Scientist: The target is a bacterial Rrf2 family transcriptional regulator: MKLSTKGRYAIRIMLCIGRFQNLGSVSKKKIAEQEGISTDYIEQIVTPLKNAGLVVSTRGLHGGFKLTNSASKISLYDILSAIEGDFNKVEVLAEGVSRADDGVMKDIWKGAFKELVDYFSGISLKNCIDNYEKLMSKEPIMFNI

The starting minibinder is: MDAPESRRFAERMLRKMREGGADPEVVDALQSRLDRAGDNLARIIEVVYDIFKVVFDDLQNSR

Predicted starting complex, target first:
């Protein structure tokens, strides 16, 4: 399996929830069928998404997940930072450039990180949903093999 | 952001990685994947995500 990470699956899970939630809460079973991953792995990914306030869950036999906010208000960066952890600490490090000990190479990496944050912050989950549905009339987009 | 914009962005990030001393084999592999992505926006975004992971991991480890 090529570069498969928690962040990639988090985006796919959020896409699935966003695409189907208008029909009611989206179950773990539905997500597992759509994405080809185990319900245990889905729970592992969804837990930090819930903790970050991106997803709400309902209990019981008909339980499932919904987005907390409109898909247009959720960026790919919001999803990735919920999964990858300490993005905020790295952001602070990148903003607070040490003057005496930092080399030119480290400044290049800090600059690149800031630009990457801006890139993913500029892509909403709604944008991804809209593009996904366009591409599904032809072929799936979230296959990273 | 569209596929040409994302491709230009990815190319610039790969250049920065090389200038910043990234392993040339890592940069070359990412460049090869970007080349194969063509105008497929989803595949370009996957390359940009992998670039992001490399940059994030480097900054997290290099204190």
């Amino acid at each position: 399996m090529k570069l498969s990470t928690k962040g990639r699956y988090a985006i796919r899970i959020m896409l699935c929830i966003g695409r189907f939630q208008n029909l009611g809460s989206v179950s773990k079973k539905k997500i597992a069928e759509q994405e080809g991953i185990s319900t245990d792995y889905i729970e592992q990914i969804v837990t930090p998404l819930k903790n970050a306030g991106l997803v709400v869950s309902t209990r019981g036999l008909h339980g499932g997940f919904k987005l907390t906010n409109s898909a247009s208000k959720i960026s790919l960066y919001d999803i990735l930072s919920a999964i990858e952890g300490d993005f905020n600490k790295v952001e602070v490090l990148a903003e607070g450039v040490s003057r005496a000990d930092d080399g030119v190479m480290k400044d290049i990496w800090k600059g690149a990180f800031k630009e990457l944050v801006d890139y993913f912050s500029g892509i909403s989950l709604k944008n991804c949903i809209d593009n996904y549905e366009k591409l599904m009339s032809k072929e799936p987009i979230m296959f990273n093999i | 952001m569209d596929a040409p914009e994302s491709r230009r962005f990815a190319e610039r990030m790969l250049r920065k990685m090389r200038e910043g001393g990234a392993d040339p084999e890592v940069v070359d592999a990412l460049q090869s994947r970007l080349d194969r992505a063509g105008d497929n926006l989803a595949r370009i975004i996957e390359v940009v995500y992998d670039i992001f992971k490399v940059v994030f991991d480097d900054l997290q480890n290099s204190r």

Where do they meet?

Colleague: On a mostly helical surface. The binder's first and third helices cover the target's Trp109, Phe113, Leu116, Tyr119 and Phe120, with salt bridges to its Arg8, Glu84 and Glu115. All structures and outcomes here are predictions, with no experimental measurements behind them.

Scientist: How does V54F rank against the starting design?

Colleague: Level in predicted binding. In the third helix, Phe54 keeps valine's contact with the target's Trp109 and reaches its Met1. But the pose shifts, and the binder's Gly20 and Ala22 leave Trp109, perhaps cancelling any gain.

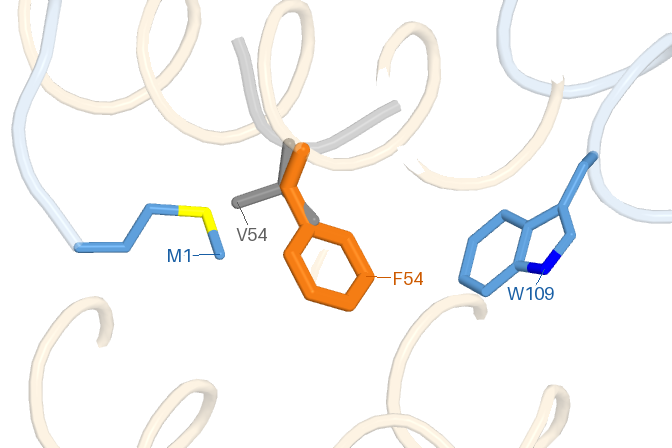
V54F beside target Met1 and Trp109, with the old side chain gray, the new one orange and target residues blue. Each close-up shows one of several predicted models, with close polar atoms joined by dashes; only those that persist from model to model count as bonds in the text.

Scientist: Do G20F, I45L and E46T together weaken the interaction?

Colleague: Yes, the predicted interaction weakens. Phe20 meets the target's Met105 and Ile108 but loses glycine's backbone hydrogen bond to Trp109. Leu45 settles against target Tyr119, while Thr46 only grazes Arg8, which the glutamate lay against. The blame can't be assigned to one mutation.

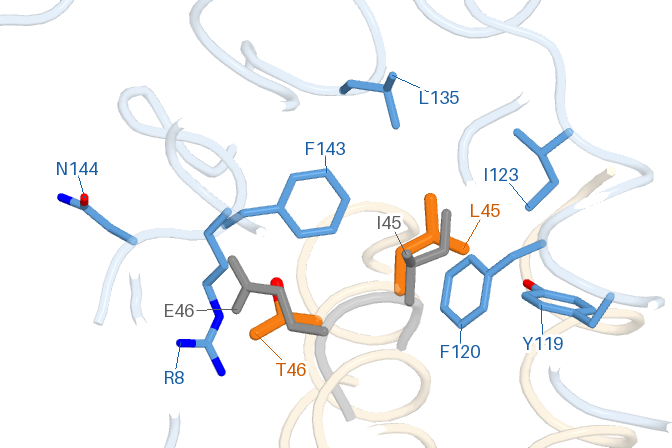
E46T and I45L with target Arg8, Tyr119, Phe120 and Ile123.

Scientist: What's the effect of V54A?

Colleague: Neutral, as modelled. Alanine gives up valine's contact with the target's Trp109. With both larger and smaller side chains tolerated, position 54 seems to contribute little.

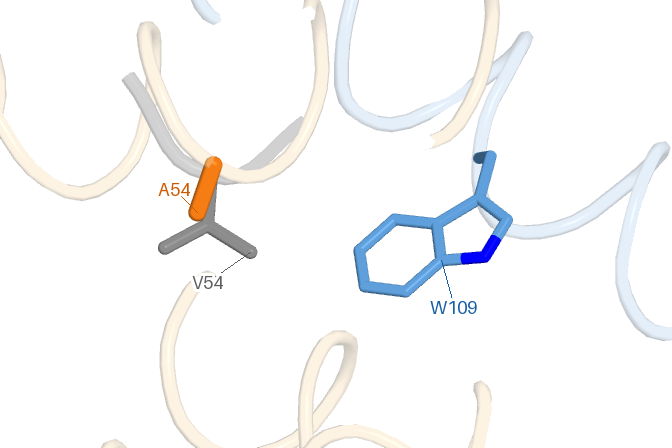
V54A near target Trp109.

Scientist: Does F9Y disrupt the association?

Colleague: Yes, predicted association suffers. In the first helix, Phe9 lies against the target's Glu115, Leu116 and Tyr119. Tyrosine keeps only Tyr119, and the pose shifts. Its hydroxyl may be hard to accommodate in this snug spot.

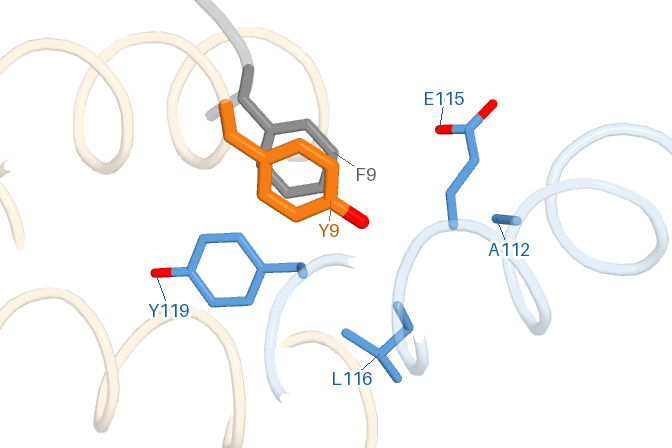
F9Y with target Glu115, Leu116 and Tyr119.

Scientist: Is E46Q a help, a hindrance, or neither?

Colleague: Neither, the predictions say. Glutamine rests against the target's Arg8 as glutamate does, so the negative charge appears dispensable here.

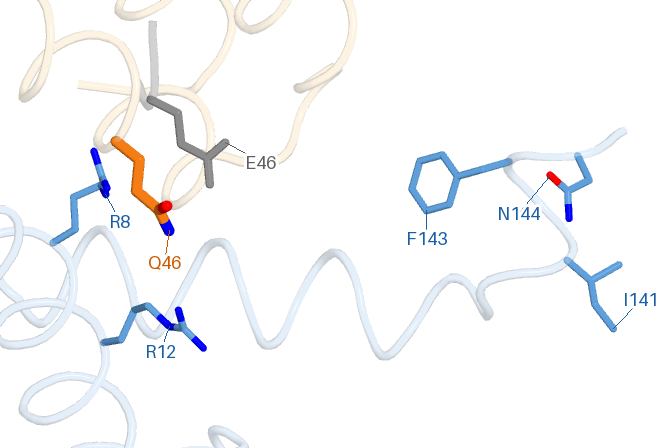
E46Q near target Arg8 and Arg12.

Scientist: How would you categorise D50S?

Colleague: As affinity-neutral in the model. Serine loses aspartate's salt bridge to the target's Arg8 and its contact with Leu3. Salt bridges often yield little net energy because both charges must shed water, which may apply here.

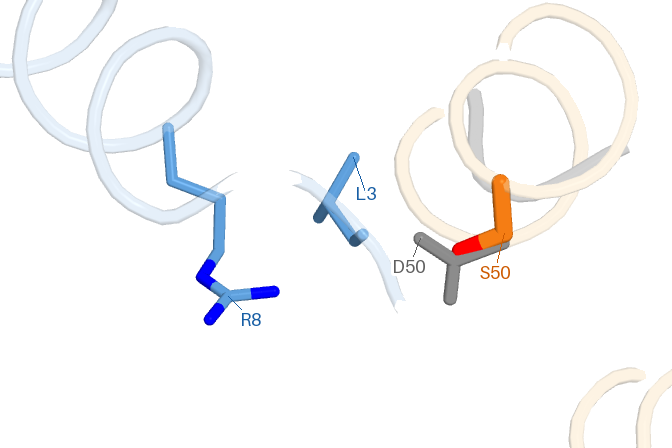
D50S with target Leu3 and Arg8.

Scientist: Where does A42V rank against the running best?

Colleague: Above it in predicted binding, so it becomes the running best. Early in the third helix, alanine only brushes the target's Ile141, whereas valine sits against Cys128, plausibly filling spare room. The binder's Asp39 and Asn40 also engage target Asn131 and Leu135, but they do that in unimproved mutants too.

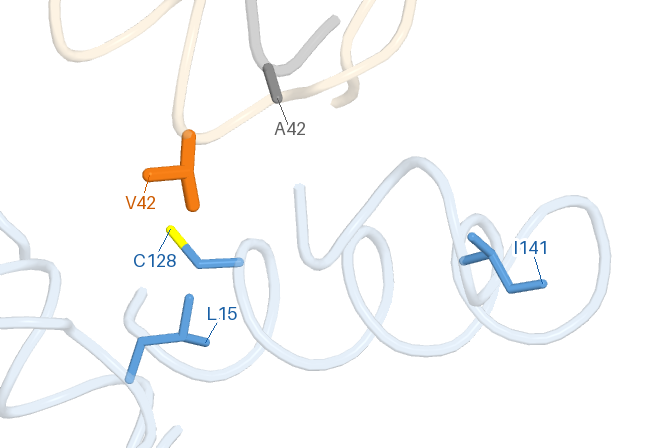
A42V with target Leu15, Cys128 and Ile141.

Scientist: Does A22L weaken the interaction?

Colleague: No, the computed interaction is essentially unaffected. This loop alanine rests on the target's Trp109, while leucine hardly reaches it, so the extra bulk seems to find no use.

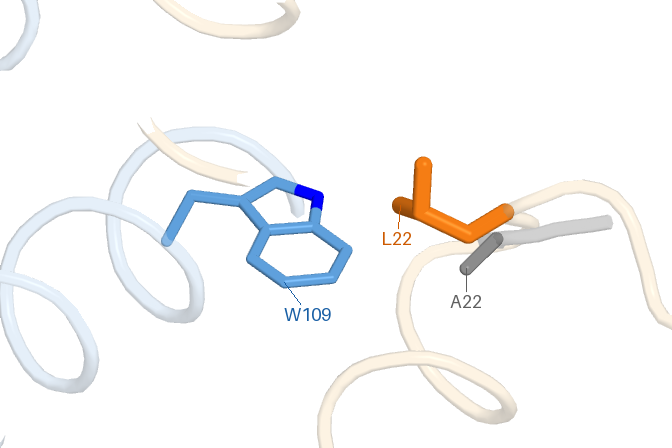
A22L beside target Trp109.

Scientist: And the effect of F56L?

Colleague: Neutral, by prediction. Late in the third helix, leucine keeps phenylalanine's contacts with the target's Leu3 and Val90 but drops Met1 and Phe113. An aromatic ring looks unnecessary there.

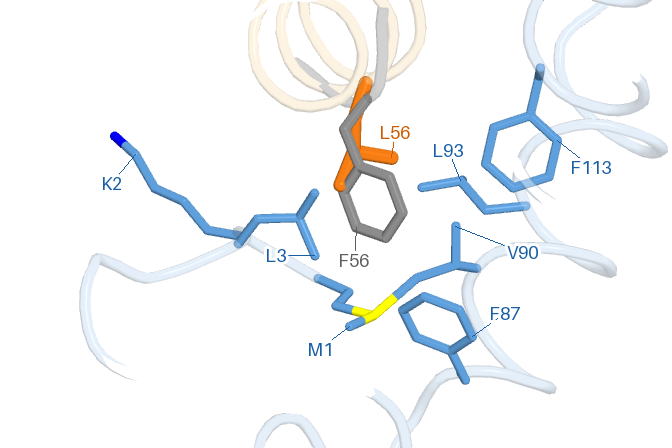
F56L with target Met1, Leu3, Val90 and Phe113.

Scientist: Does I51V disrupt the association?

Colleague: No, modelled association is unaffected. Valine is a carbon shorter but still reaches the target's Leu116, which is apparently enough.

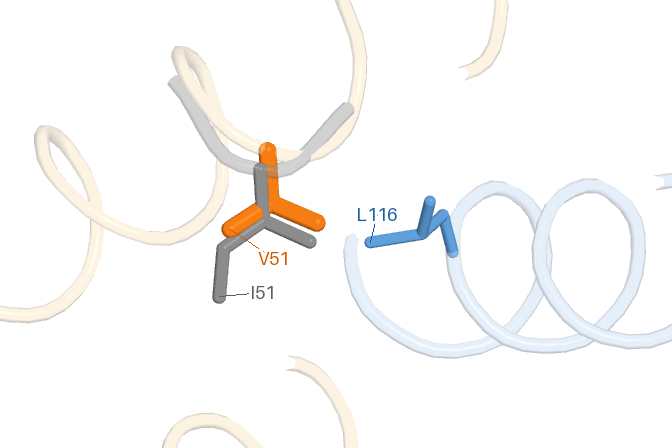
I51V beside target Leu116.

Scientist: What's your verdict on K16F?

Colleague: Neither help nor hindrance to predicted binding. The first helix loses lysine's salt bridge to the target's Glu115, and the ring merely skims Trp109 and Ala112. This charge pair also seems expendable.

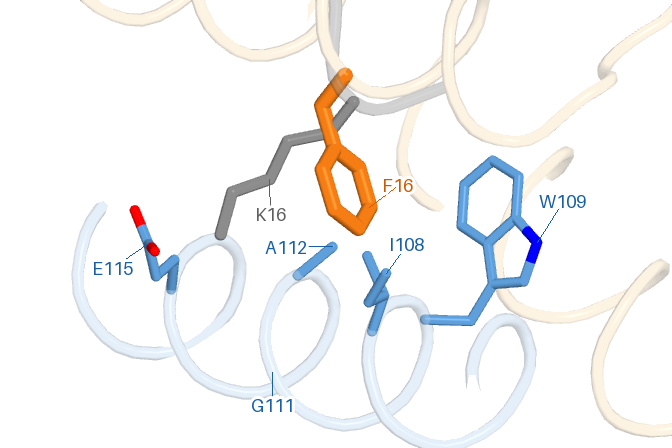
K16F with target Trp109, Ala112 and Glu115.

Scientist: Which category does V48I fall into?

Colleague: Affinity-enhancing, as predicted, and it joins A42V in the running best. Both side chains lie against the target's Tyr119 and Phe120, so isoleucine's extra carbon probably fits those rings more closely. The binder's Leu41 and Ile45 also gain contacts with target Ile123 and Tyr119, respectively.

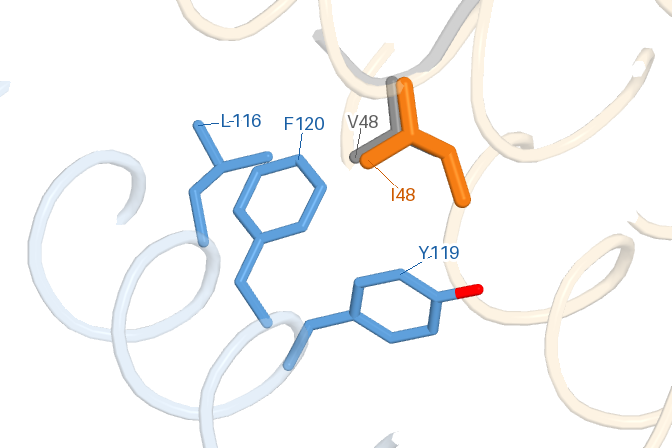
V48I with target Leu116, Tyr119 and Phe120.

Scientist: How does a mutant with M1Q, Y49L and F56V rank?

Colleague: Above the running best in predicted binding, so all three are carried forward. The binder's N-terminal Gln1 keeps target Tyr119 and adds Ile123. Leu49 gives up tyrosine's hydrogen bonds to Glu84 and the Ser4 backbone, but nestles among Ser4, Gly7, Arg8, Leu80 and Phe120. Val56 retains Val90 and Phe113 while leaving Met1, Leu3 and Phe87. Smaller side chains may seat the third helix better, though no mutation can take the credit alone.

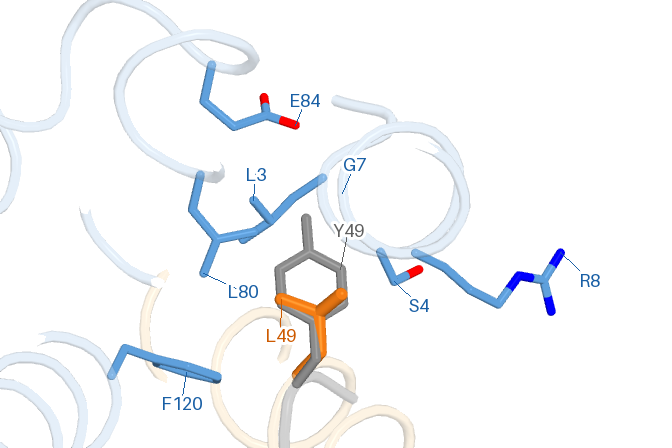
Y49L with target Ser4, Gly7, Arg8, Leu80, Glu84 and Phe120.

Scientist: Does F9Y weaken the interaction in this background?

Colleague: Yes, the predicted weakening is large. Tyr9 keeps the target's Leu116 and Tyr119 but loses Glu115, and the binder's Met13 comes away from Ala112, Glu115 and Leu116. As before, the hydroxyl seems to unsettle the first helix.

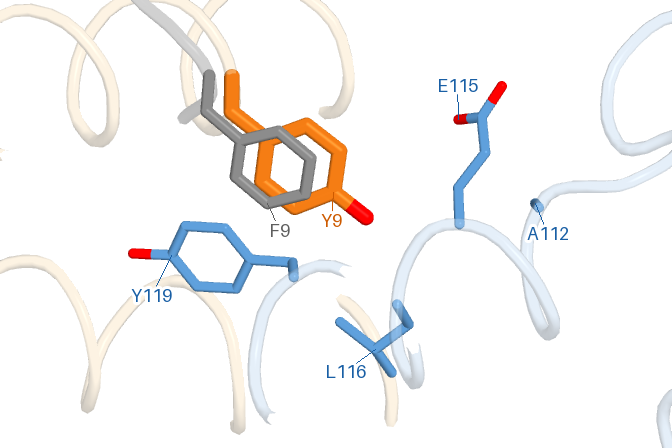
F9Y with target Ala112, Glu115, Leu116 and Tyr119.

Scientist: What's the combined effect of F9M, V55K and L59F?

Colleague: Strongly negative, as computed. Met9 loses the target's Leu116. Val55 sits among Trp109, Ala112, Phe113 and Leu116, whereas lysine scarcely meets Trp109. Phe59 keeps Trp109 but trades Lys110 and Phe113 for Val97 and Met105. A charge in valine's hydrophobic seat is a likely cause, but it isn't tested alone.

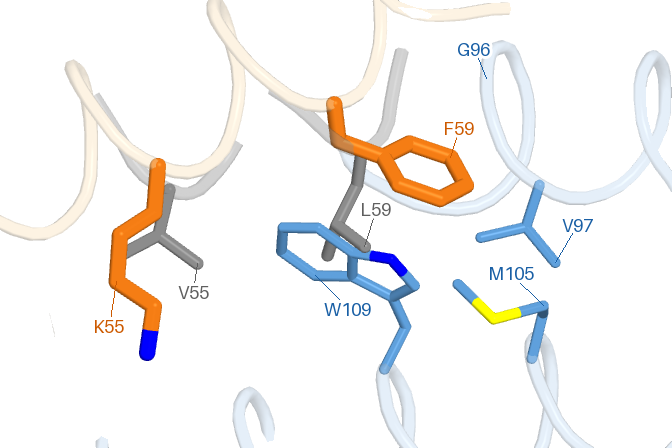
L59F and V55K with target Val97, Met105 and Trp109, the old binder laid onto the new pose.

Scientist: Do F9M, F52Y and S62N disrupt the association?

Colleague: Yes, predicted association is poorer. Met9 keeps phenylalanine's partners, although the binder's Met13 loses target Ala112 and Glu115. Tyr52 holds Phe87 and Leu116 and adds Val90, but leaves Phe113, Val117 and Phe120. Near the C-terminus, Asn62 grazes Val97 where serine grazes Lys106. A hydroxyl may suit the nonpolar pocket around position 52 poorly, but the mutations can't be separated.

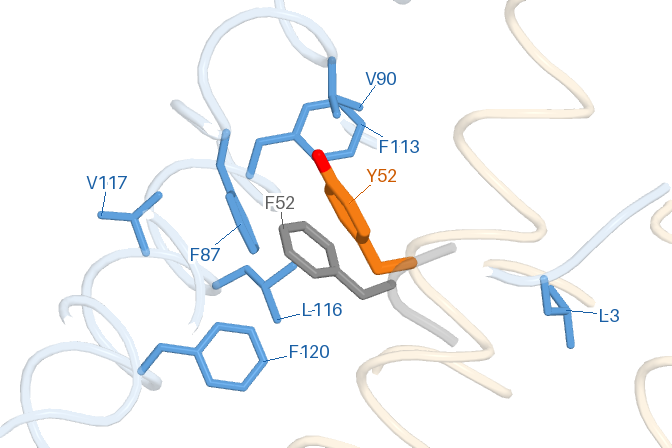
F52Y with target Phe87, Val90, Phe113, Leu116, Val117 and Phe120.

Scientist: Which design comes out best overall?

Colleague: The one carrying M1Q, A42V, V48I, Y49L and F56V, predicted to bind far better than the start, with a confidently modelled interface: QDAPESRRFAERMLRKMREGGADPEVVDALQSRLDRAGDNLVRIIEVILDIFKVVVDDLQNSR

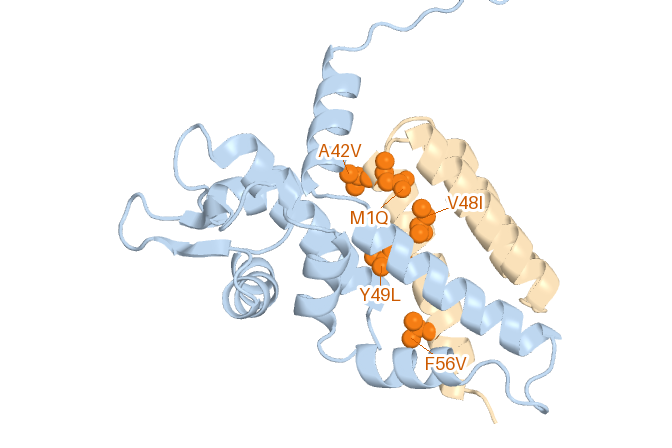
The final complex, with the target pale blue, the binder pale orange and side chains that differ from the start as orange spheres.

Scientist: So what does this target want from a binder?

Colleague: The predictions favor closely fitted hydrophobic side chains. In the binder's first helix, that means Phe9 and Met13 against the target's Glu115 and Leu116. In the third, it means Ile48 against Tyr119 and Phe120, Phe52 in its nonpolar pocket, and Val55 and Leu59 against Trp109 and Phe113. Valine is preferred to alanine at 42, though its Cys128 contact isn't evident in the final model. Leu49, Val56 and Gln1 are supported only as a set.

Positions 22, 51 and 54 tolerate the nonpolar swaps tried, and the charges at 16, 46 and 50 each look optional. The clearest thing to avoid is tyrosine at 9. Lysine at 55, tyrosine at 52 and replacing Gly20 are also suspect, though that evidence comes only from combined mutations.